# Designing a minibinder for a GNAT acetyltransferase

The target is an acetyltransferase of the GNAT family, from Actinomycetota.

Target sequence: MKVRHREPTDLPVVKAFLADNHSTRVARLGRMAHPLDHPALLAETDDGTFAGLLTYVPDPDDGSCEILTLHAVNQWQGAGTALISAVERVAAEQGIRRLWLITTNDNVDALRFYQRRGFRIADIRVGGVDECRARLKPEIPEIGDYGIPIRDEIILEKEVAAH

Starting binder sequence: NEEEEAQSLLSAVKLLVSFYKRIKKGKDTKDFEEAFEYQKAVIEKLFKKYPKRKSKPFKKVKKKFEKVVKEAEKQ

Modelled complex:
């Protein structure tokens, strides 16, 4: 599994993959973000097939970087792990000490994935998804993974090792 | 190894099928059409790299690829 920065020729596959994952617009913390406006990393298999995408929002002045989207074509190929490792290196190179992300209360698989990779729960915004659905993105479904009502935002974070 | 390569190729073909399904729905399809052609070209190159693989997994993946390409050409 190889990871590289997005290039202009990747734009069609990136746009399609974001749309296929309902992530062309991301509402979180009462604010809308657009992954195409931000830097991205692509995972590729060794033979060159597209395997996953991570978009991120660095904030060097705050010393933090948000993982805005993370999607794998096949979650069993290690693309997610490779993408996390790569964004850690990108953050470290920029002097960033903290990665963070938001997942939703229904997405127990994401909770398992990130915590196994050294992320921890930093905060929970009770009703944060209800707010985003009402104010920003009415297409957020009411019911999510495993039949769980989607209501809350869970903030996960990880320290990035200094050089 | 051949099994990992077949599984990777299957994943690539499944993504191609997903793009085709979005094209078939007929709304805002330009990005999916471009992604489909890009992904198709990548998969074609991989089949040229493995021209005589006869394992059951590779045969199934090739059949799935050929089917979706043929269906897309009718659109």
């Amino acid at each position: 599994m190889k990871v590289r920065h997005r290039e202009p020729t990747d734009l069609p596959v990136v746009k399609a993959f974001l749309a296929d994952n309902h992530s062309t617009r991301v509402a979180r913390l009462g604010r809308m973000a657009h992954p195409l406006d931000h830097p991205a990393l692509l995972a590729e298999t060794d033979d060159g097939t597209f395997a996953g995408l991570l978009t991120y929002v660095p904030d060097p002045d705050d010393g933090s970087c948000e993982i805005l989207t993370l999607h794998a074509v096949n979650q069993w190929q290690g693309a997610g792990t490779a993408l996390i490792s790569a964004v850690e290196r990108v953050a470290a190179e920029q002097g960033i000490r903290r990665l963070w992300l938001i997942t939703t209360n229904d997405n127990v698989d994401a909770l398992r994935f990130y915590q196994r990779r050294g992320f921890r729960i930093a905060d929970i915004r009770v009703g944060g998804v209800d707010e985003c659905r009402a104010r920003l993105k009415p297409e957020i479904p009411e019911i999510g993974d495993y039949g769980i009502p989607i209501r809350d935002e869970i903030i996960l974070e990880k320290e990035v090792a200094a050089h | 190894n051949e099994e990992e390569e077949a599984q990777s190729l299957l994943s690539a073909v499944k993504l191609l099928v997903s793009f085709y399904k979005r094209i078939k729905k007929g709304k805002d399809t330009k990005d999916f059409e471009e992604a489909f052609e890009y992904q198709k070209a990548v998969i074609e190159k991989l089949f040229k790299k493995y021209p005589k693989r006869k394992s059951k997994p590779f045969k199934k993946v090739k059949k799935k690829f050929e089917k979706v390409v043929k269906e897309a050409e009718k659109q």

All structures and binding effects here are computed, and would need experiments to confirm them.

1. What does D31T/V61L do to the starting binder, our first template? Binder Asp31 rests against target Lys15, while Val61 in helix 3 has no steady contact. Predicted binding is essentially unchanged, so the template stays. Thr31 reaches target Ala16 as well as Lys15, but the extra contact brings no evident benefit.

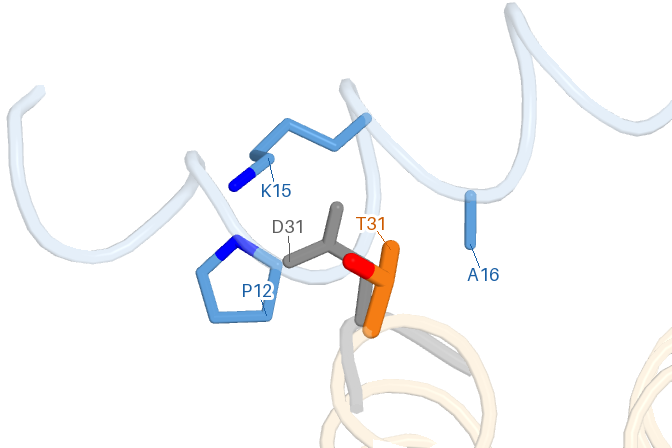
D31T beside target Pro12, Lys15 and Ala16, with the old side chain in gray, the new one in orange and target residues in blue. Here and below, any dashes link polar atoms that lie close in one sampled model; a bond that most other predictions lack is treated as absent in the text.

2. How does F32M/K49R fare? Binder Phe32 lies on target Ala16 and Ala19, and Lys49 grazes target Asp47. The variant scores below the template and is dropped. It has no reliable bound position, so the reason is a guess: flexible methionine may cover those small alanines less well than a flat ring does.

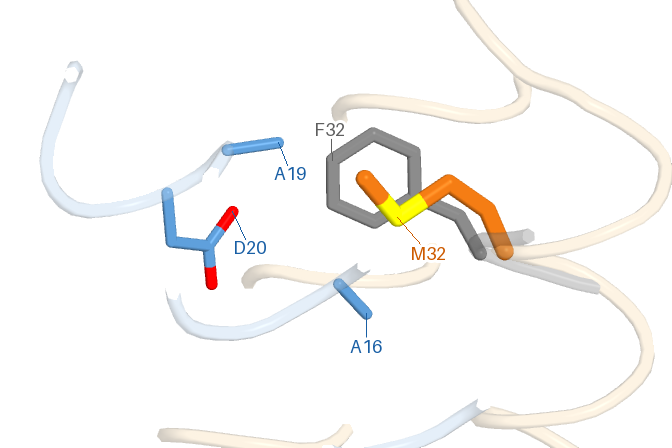
F32M with target Ala16, Ala19 and Asp20.

3. What happens with D31V/K45R? Binder Asp31 meets target Lys15, and Lys45 makes no lasting contact. The modelled interaction gets stronger, and this becomes the template. Val31 touches target Lys15 and Ala16, while Arg45 brushes target Asp47 and Gly48. Valine may suit the alanine and the lysine's carbon chain, and arginine the nearby acid, but their contributions cannot be separated.

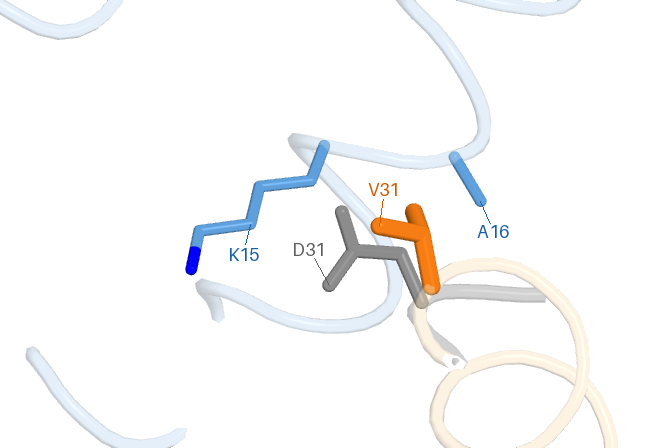
D31V next to target Lys15 and Ala16.

4. What comes of S8N/S11Q/A35W? Binder Ser11 hydrogen-bonds to target Asn74. Ser8 lightly touches target Thr45, Thr49 and Gln77, and Ala35 sits close to target Pro12, Val13 and Ala16. Predicted binding is sharply reduced, and the template stays. No dependable complex emerges. All three side chains grow, and tryptophan in particular may crowd the target helix.

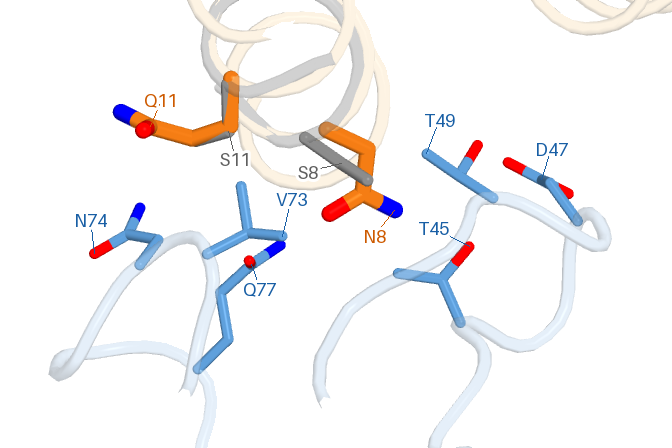
S8N and S11Q, overlaid on the template's pose, near target Thr45, Thr49, Asn74 and Gln77.

5. Does E4K/V42H make a difference? Binder Glu4 has no steady partner, and Val42 just reaches target Gly48 and Thr49. The variant scores level with the template and is not kept. His42 sits more fully on both target residues and hydrogen-bonds to Thr49. Elsewhere, binder Arg22 gains a bond to the backbone of target Ala19, while Phe19 loses target Val13, so gains and losses may cancel.

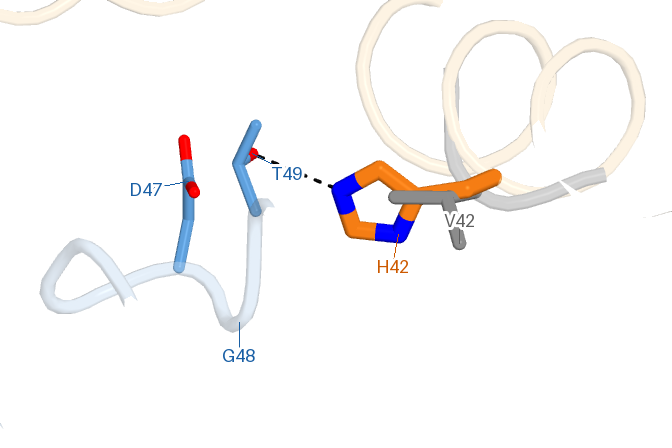
V42H beside target Asp47, Gly48 and Thr49.

6. What is the effect of S18H/R45L/L46T? Binder Ser18 hydrogen-bonds to target Asp20, Arg45 skims target Asp47 and Gly48, and Leu46 leans on that same Asp47. The modelled interaction gets much weaker, so the variant is discarded. Its placement is uncertain. Histidine may be too bulky for the serine's spot, and the other mutations may loosen the hold on the target's acidic loop.

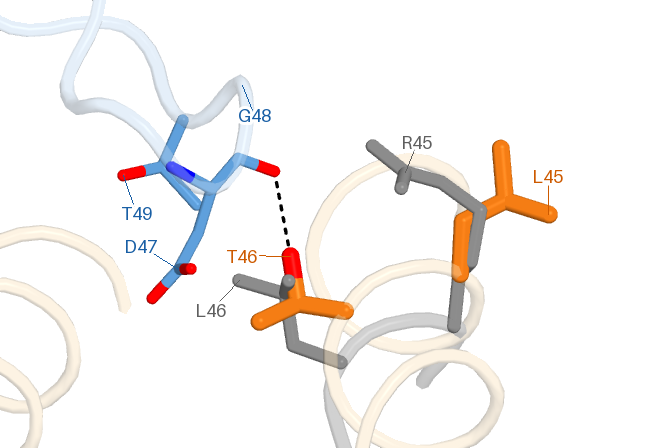
L46T and R45L with target Asp47, Gly48 and Thr49.

7. How does the binder respond to F19W/V31R? Its Phe19 covers target Val13 and Ala16, and Val31 meets target Lys15 and Ala16. The pair is expected to reduce affinity and is dropped. Trp19 keeps the old contacts and hydrogen-bonds to target Asp20, while Arg31 touches target Lys15 and Ala19 and bonds to Thr24. However, binder Ser18 loses its bond to target Asp20, and Leu15 loses target Phe17. The new bonds may be worth less than what they displace.

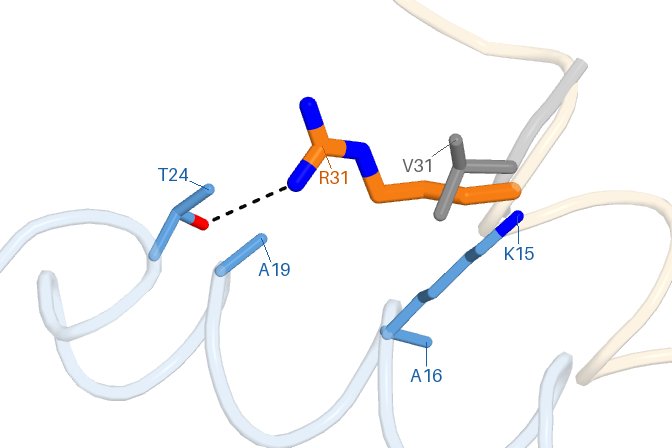
V31R among target Lys15, Ala16, Ala19 and Thr24.

8. What about F32M/A35Y? Binder Phe32 rests on target Ala16 and Ala19, with Ala35 at the edge of target Pro12, Val13 and Ala16. The variant scores far below the template, which stays. No trustworthy binding mode is found. The drop exceeds that of the earlier F32M variant, again suggesting little room for a large ring at binder position 35.

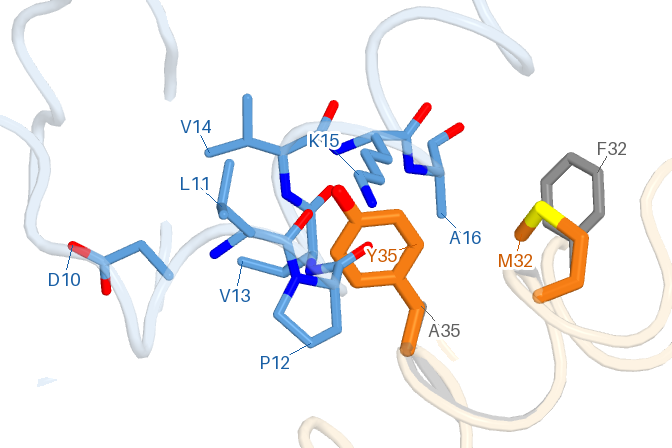
A35Y and F32M, overlaid on the template's pose, along target residues Asp10 to Ala16.

9. Where does L15I/E34W lead? Binder Leu15 nestles among target Phe17, Phe50 and Val73, and Glu34 touches target Pro12. Predicted binding falls steeply, and neither mutation is kept. The binder cannot be placed reliably. Isoleucine branches closer to the backbone than leucine and may fit this hydrophobic patch poorly, though the bulky tryptophan could also be responsible.

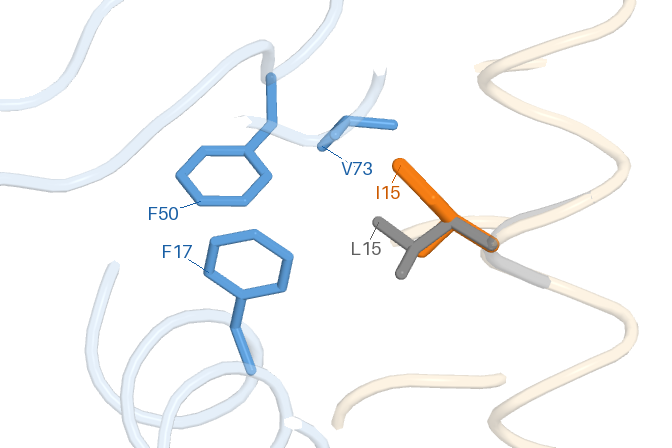
L15I, overlaid on the template's pose, with target Phe17, Phe50 and Val73.

10. What follows from S11K/E34I/Y38N? Binder Ser11 bonds to target Asn74, Glu34 contacts target Pro12, and Tyr38 hydrogen-bonds to target Asp10 while lying against Val13. These mutations are expected to reduce affinity greatly, so the template stands. There is no credible pose to inspect, but shrinking the tyrosine plausibly removes useful nonpolar contact, and lysine may not replace the serine's short bond.

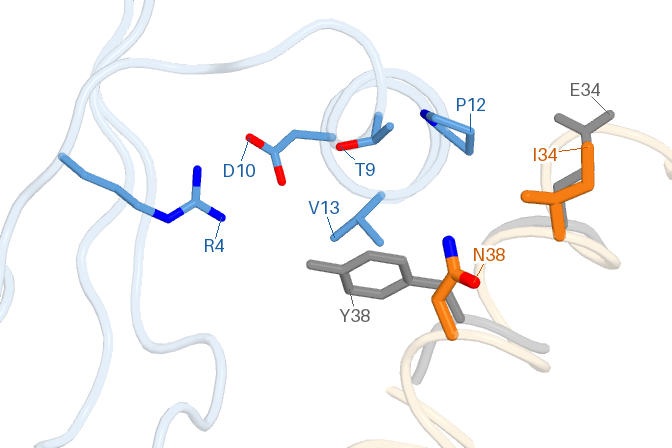
Y38N and E34I near target Asp10, Pro12 and Val13.

11. How does D28E/A35G/V42H compare? Binder Asp28, in a loop, has no steady contact. Ala35 grazes target Pro12, Val13 and Ala16, and Val42 grazes target Gly48 and Thr49. Predicted binding is improved, giving a new template. Glu28 forms a salt bridge with target Lys15, Gly35 only brushes target Pro12, and His42 settles on target Gly48 and Thr49, hydrogen-bonding to the latter. Binder Leu15 trades target Phe17 and Val73 for Val13, Phe19 gains target Pro12, Arg22 gains target Ala19, and Ser11 loses its bond. Since V42H brought no net gain in variant 5, glutamate's longer reach or the room left by glycine may matter here.

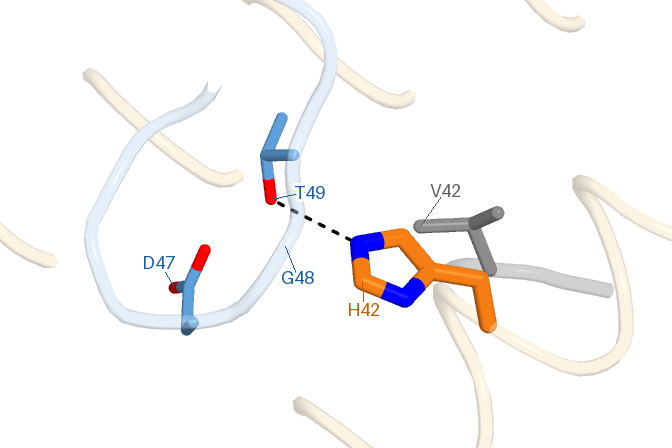
V42H against target Asp47, Gly48 and Thr49.

12. What does S11W/F32D/Y50K bring? Binder Ser11 now only skims target Val73 and Asn74, Phe32 lies on target Lys15 and Ala16, and Tyr50 just reaches target Asp47. The modelled interaction gets far weaker, and the variant is set aside. Its bound structure is unresolved. Putting a charge where a nonpolar ring met the target is probably costly, although the other mutations may add to the loss.

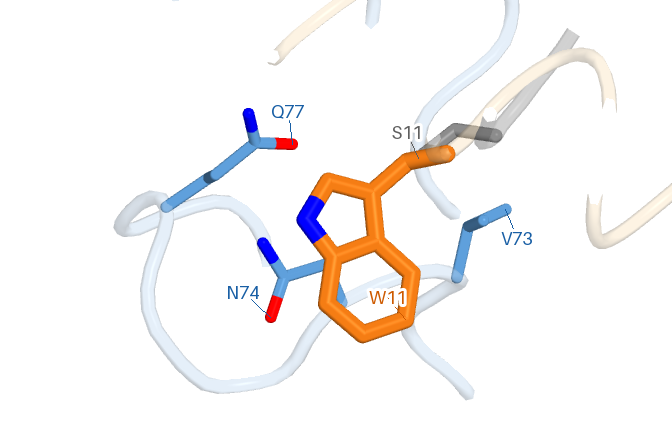
S11W beside target Val73, Asn74 and Gln77.

13. How does R22I/F32I play out? Binder Arg22 touches target Ala19 and forms a salt bridge with Asp20, while Phe32 covers target Lys15 and Ala16. The variant scores far lower than the template and is dropped. Ile22 touches target Asp20 but cannot pair with its charge, and Ile32 reaches only target Ala16. Binder Glu28 also loses its salt bridge, while Ser11 and Leu15 recover their original contacts. Lost charge pairing and thinner coverage of the target helix probably outweigh that recovery.

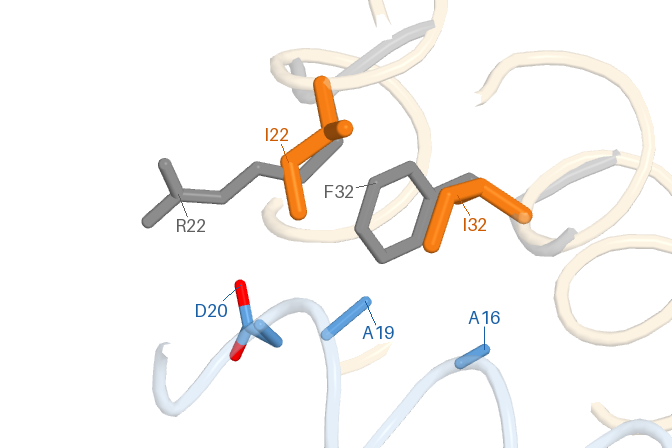
F32I and R22I near target Ala16, Ala19 and Asp20, with the template overlaid on the new pose.

14. What results from F32I/L46A/K49I? Binder Phe32 sits on target Lys15 and Ala16, while Leu46 and, faintly, Lys49 touch target Asp47. Predicted binding is greatly reduced, so the template remains. The binder shifts, with Ala46 and Ile49 both against target Asp47. Ile32 again holds only target Ala16, and Phe19 loses target Pro12 and Val13. Every variant replacing binder Phe32 has scored lower, which suggests the ring matters, though it was never changed alone.

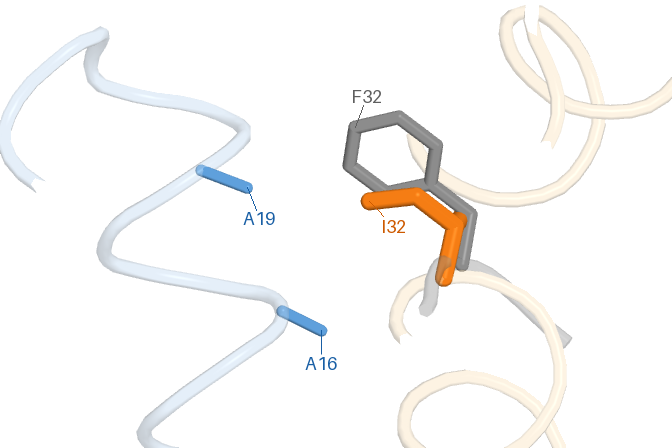
F32I near target Ala16 and Ala19, with the template overlaid on the new pose.

15. What does V17I/T29V change? Neither binder Val17 in helix 1 nor Thr29 in helix 2 steadily contacts the target. The modelled interaction gets much stronger, and this becomes the template. The new residues make no steady contact either, but the pose moves. Binder Ser11 regains its bond to target Asn74, and Leu15 returns from target Val13 to Phe17 and Val73. Binder Phe19 and Arg22 release target Pro12 and Ala19, respectively. Contacts alone do not explain the gain; these more hydrophobic side chains may alter how the binder's helices sit together.

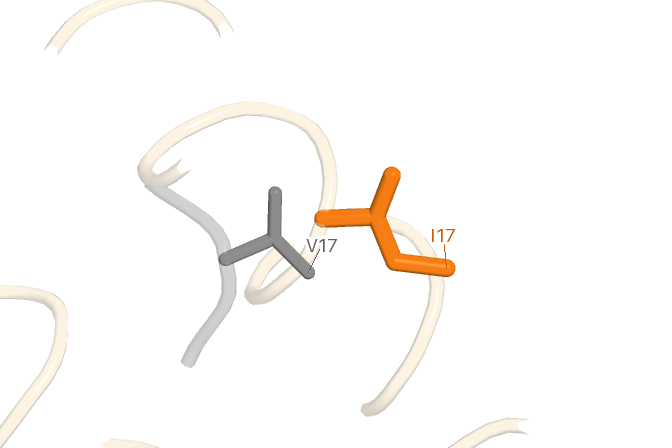
V17I, with no target residue close enough to be drawn.

16. Does E4K/V31T alter the picture? Binder Glu4 has no stable contact, and Val31 lies against target Lys15 and Ala16. Predicted binding stays about the same, and the template is retained. Lys4 finds no partner, and Thr31 keeps the valine's contacts. The two side chains are similarly shaped, which may matter more here than polarity.

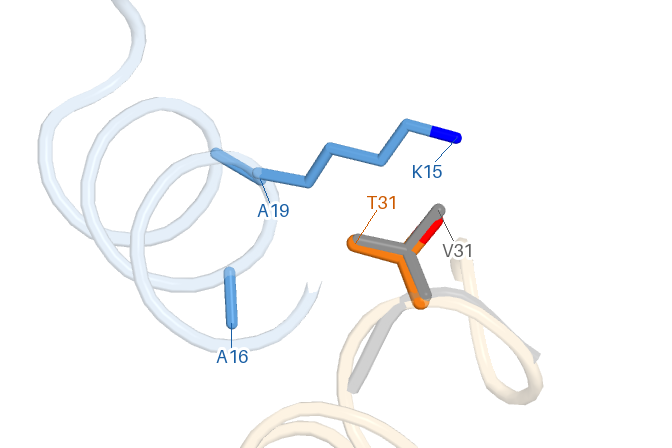
V31T with target Lys15, Ala16 and Ala19.

17. How does E4K/A6L turn out? Binder Glu4 and Ala6 lie early in helix 1, without steady target contacts. The pair is expected to enhance affinity and is carried into the template. Lys4 lightly touches target Asp46, while Leu6 stays off the interface. Binder Ser8 gains hydrogen bonds to target Thr45 and Asp47, and Lys14 bonds to the backbone of target Val73, though Tyr38 loses its bond to target Asp10. A positive charge should suit the acidic loop, but E4K gave no net gain in variants 5 and 16, so Leu6 or the combination probably matters, perhaps by steadying the helix.

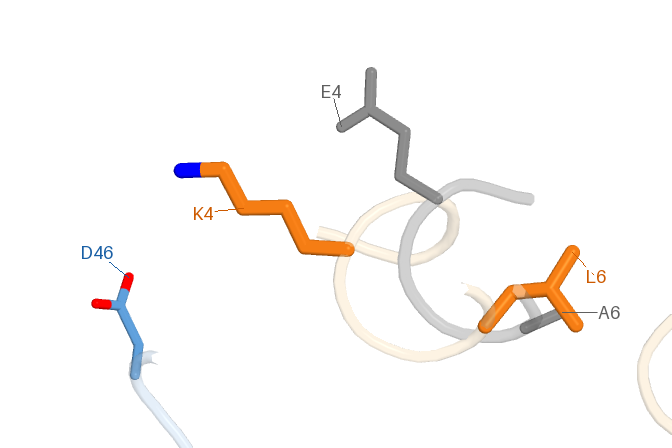
E4K and A6L with target Asp46, the template overlaid on the new pose.

18. What happens with L15I/F19H? Binder Leu15 sits among target Phe17, Phe50 and Val73, and Phe19 spans target Val13, Ala16, Phe17 and Asp20. The variant scores far below the template and is discarded. No reliable complex is predicted. Both L15I variants fare poorly, consistent with a need for leucine's shape, but the smaller, more polar histidine could also weaken this hydrophobic center.

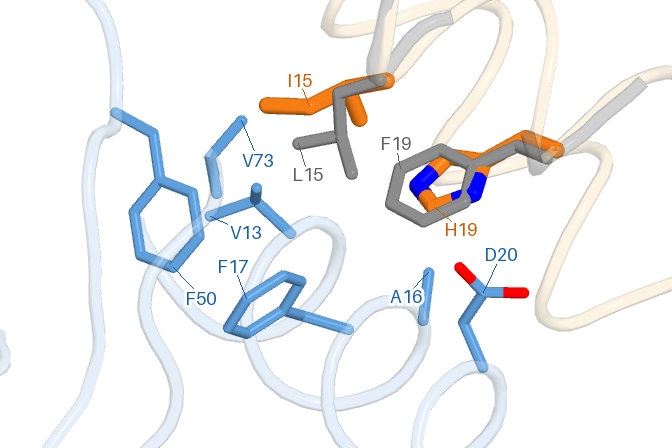
L15I and F19H among target Val13, Ala16, Phe17, Asp20, Phe50 and Val73.

The best design overall is variant 17, which carries E4K/A6L/V17I/D28E/T29V/D31V/A35G/V42H/K45R. Its interface is modelled with confidence, and its predicted binding is much improved over the start.

Final binder sequence: NEEKELQSLLSAVKLLISFYKRIKKGKEVKVFEEGFEYQKAHIERLFKKYPKRKSKPFKKVKKKFEKVVKEAEKQ

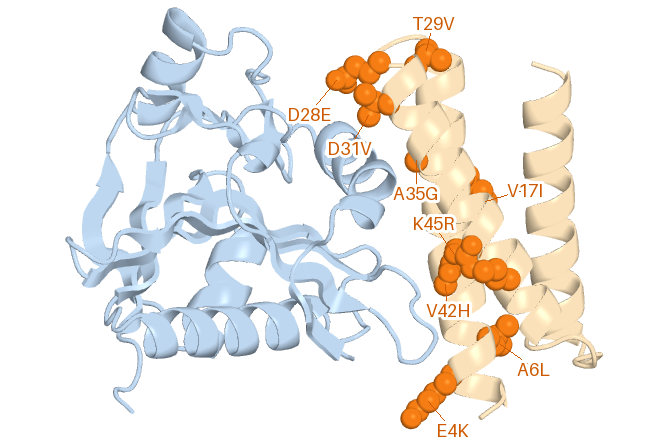
The final complex, with the target in pale blue, the binder in pale orange and side chains that differ from the start as orange spheres.

For this target, the predictions favor a hydrophobic center built from the binder's first two helices. Leucine at position 15 fits against target Phe17, Phe50 and Val73, and phenylalanines at 19 and 32 cover the target helix around Ala16. Binder Tyr38 and Gln39 extend that cover over target Val13. Position 31 suits a small branched residue, valine or threonine, and position 35 appears to need a very small one.

Around this center, the predictions favor polar partners for the target's acids and loops. Binder Ser18 and Arg22 engage target Asp20, with the arginine also bonding to target His22. Binder Ser8, His42, Leu46 and Tyr50 hold the target loop from Thr45 to Thr49, and Lys14 reaches the backbone of target Val73. More hydrophobic residues at binder positions 6, 17 and 29 accompany predicted gains without directly contacting the target.

The predictions argue against replacing binder Leu15, Phe19 or Phe32, removing the charge of Arg22, shrinking Tyr38 or Leu46, and adding bulk at positions 11, 18 or 35. Because the mutations were always tried in combination, each of these preferences is an inference from the overall pattern.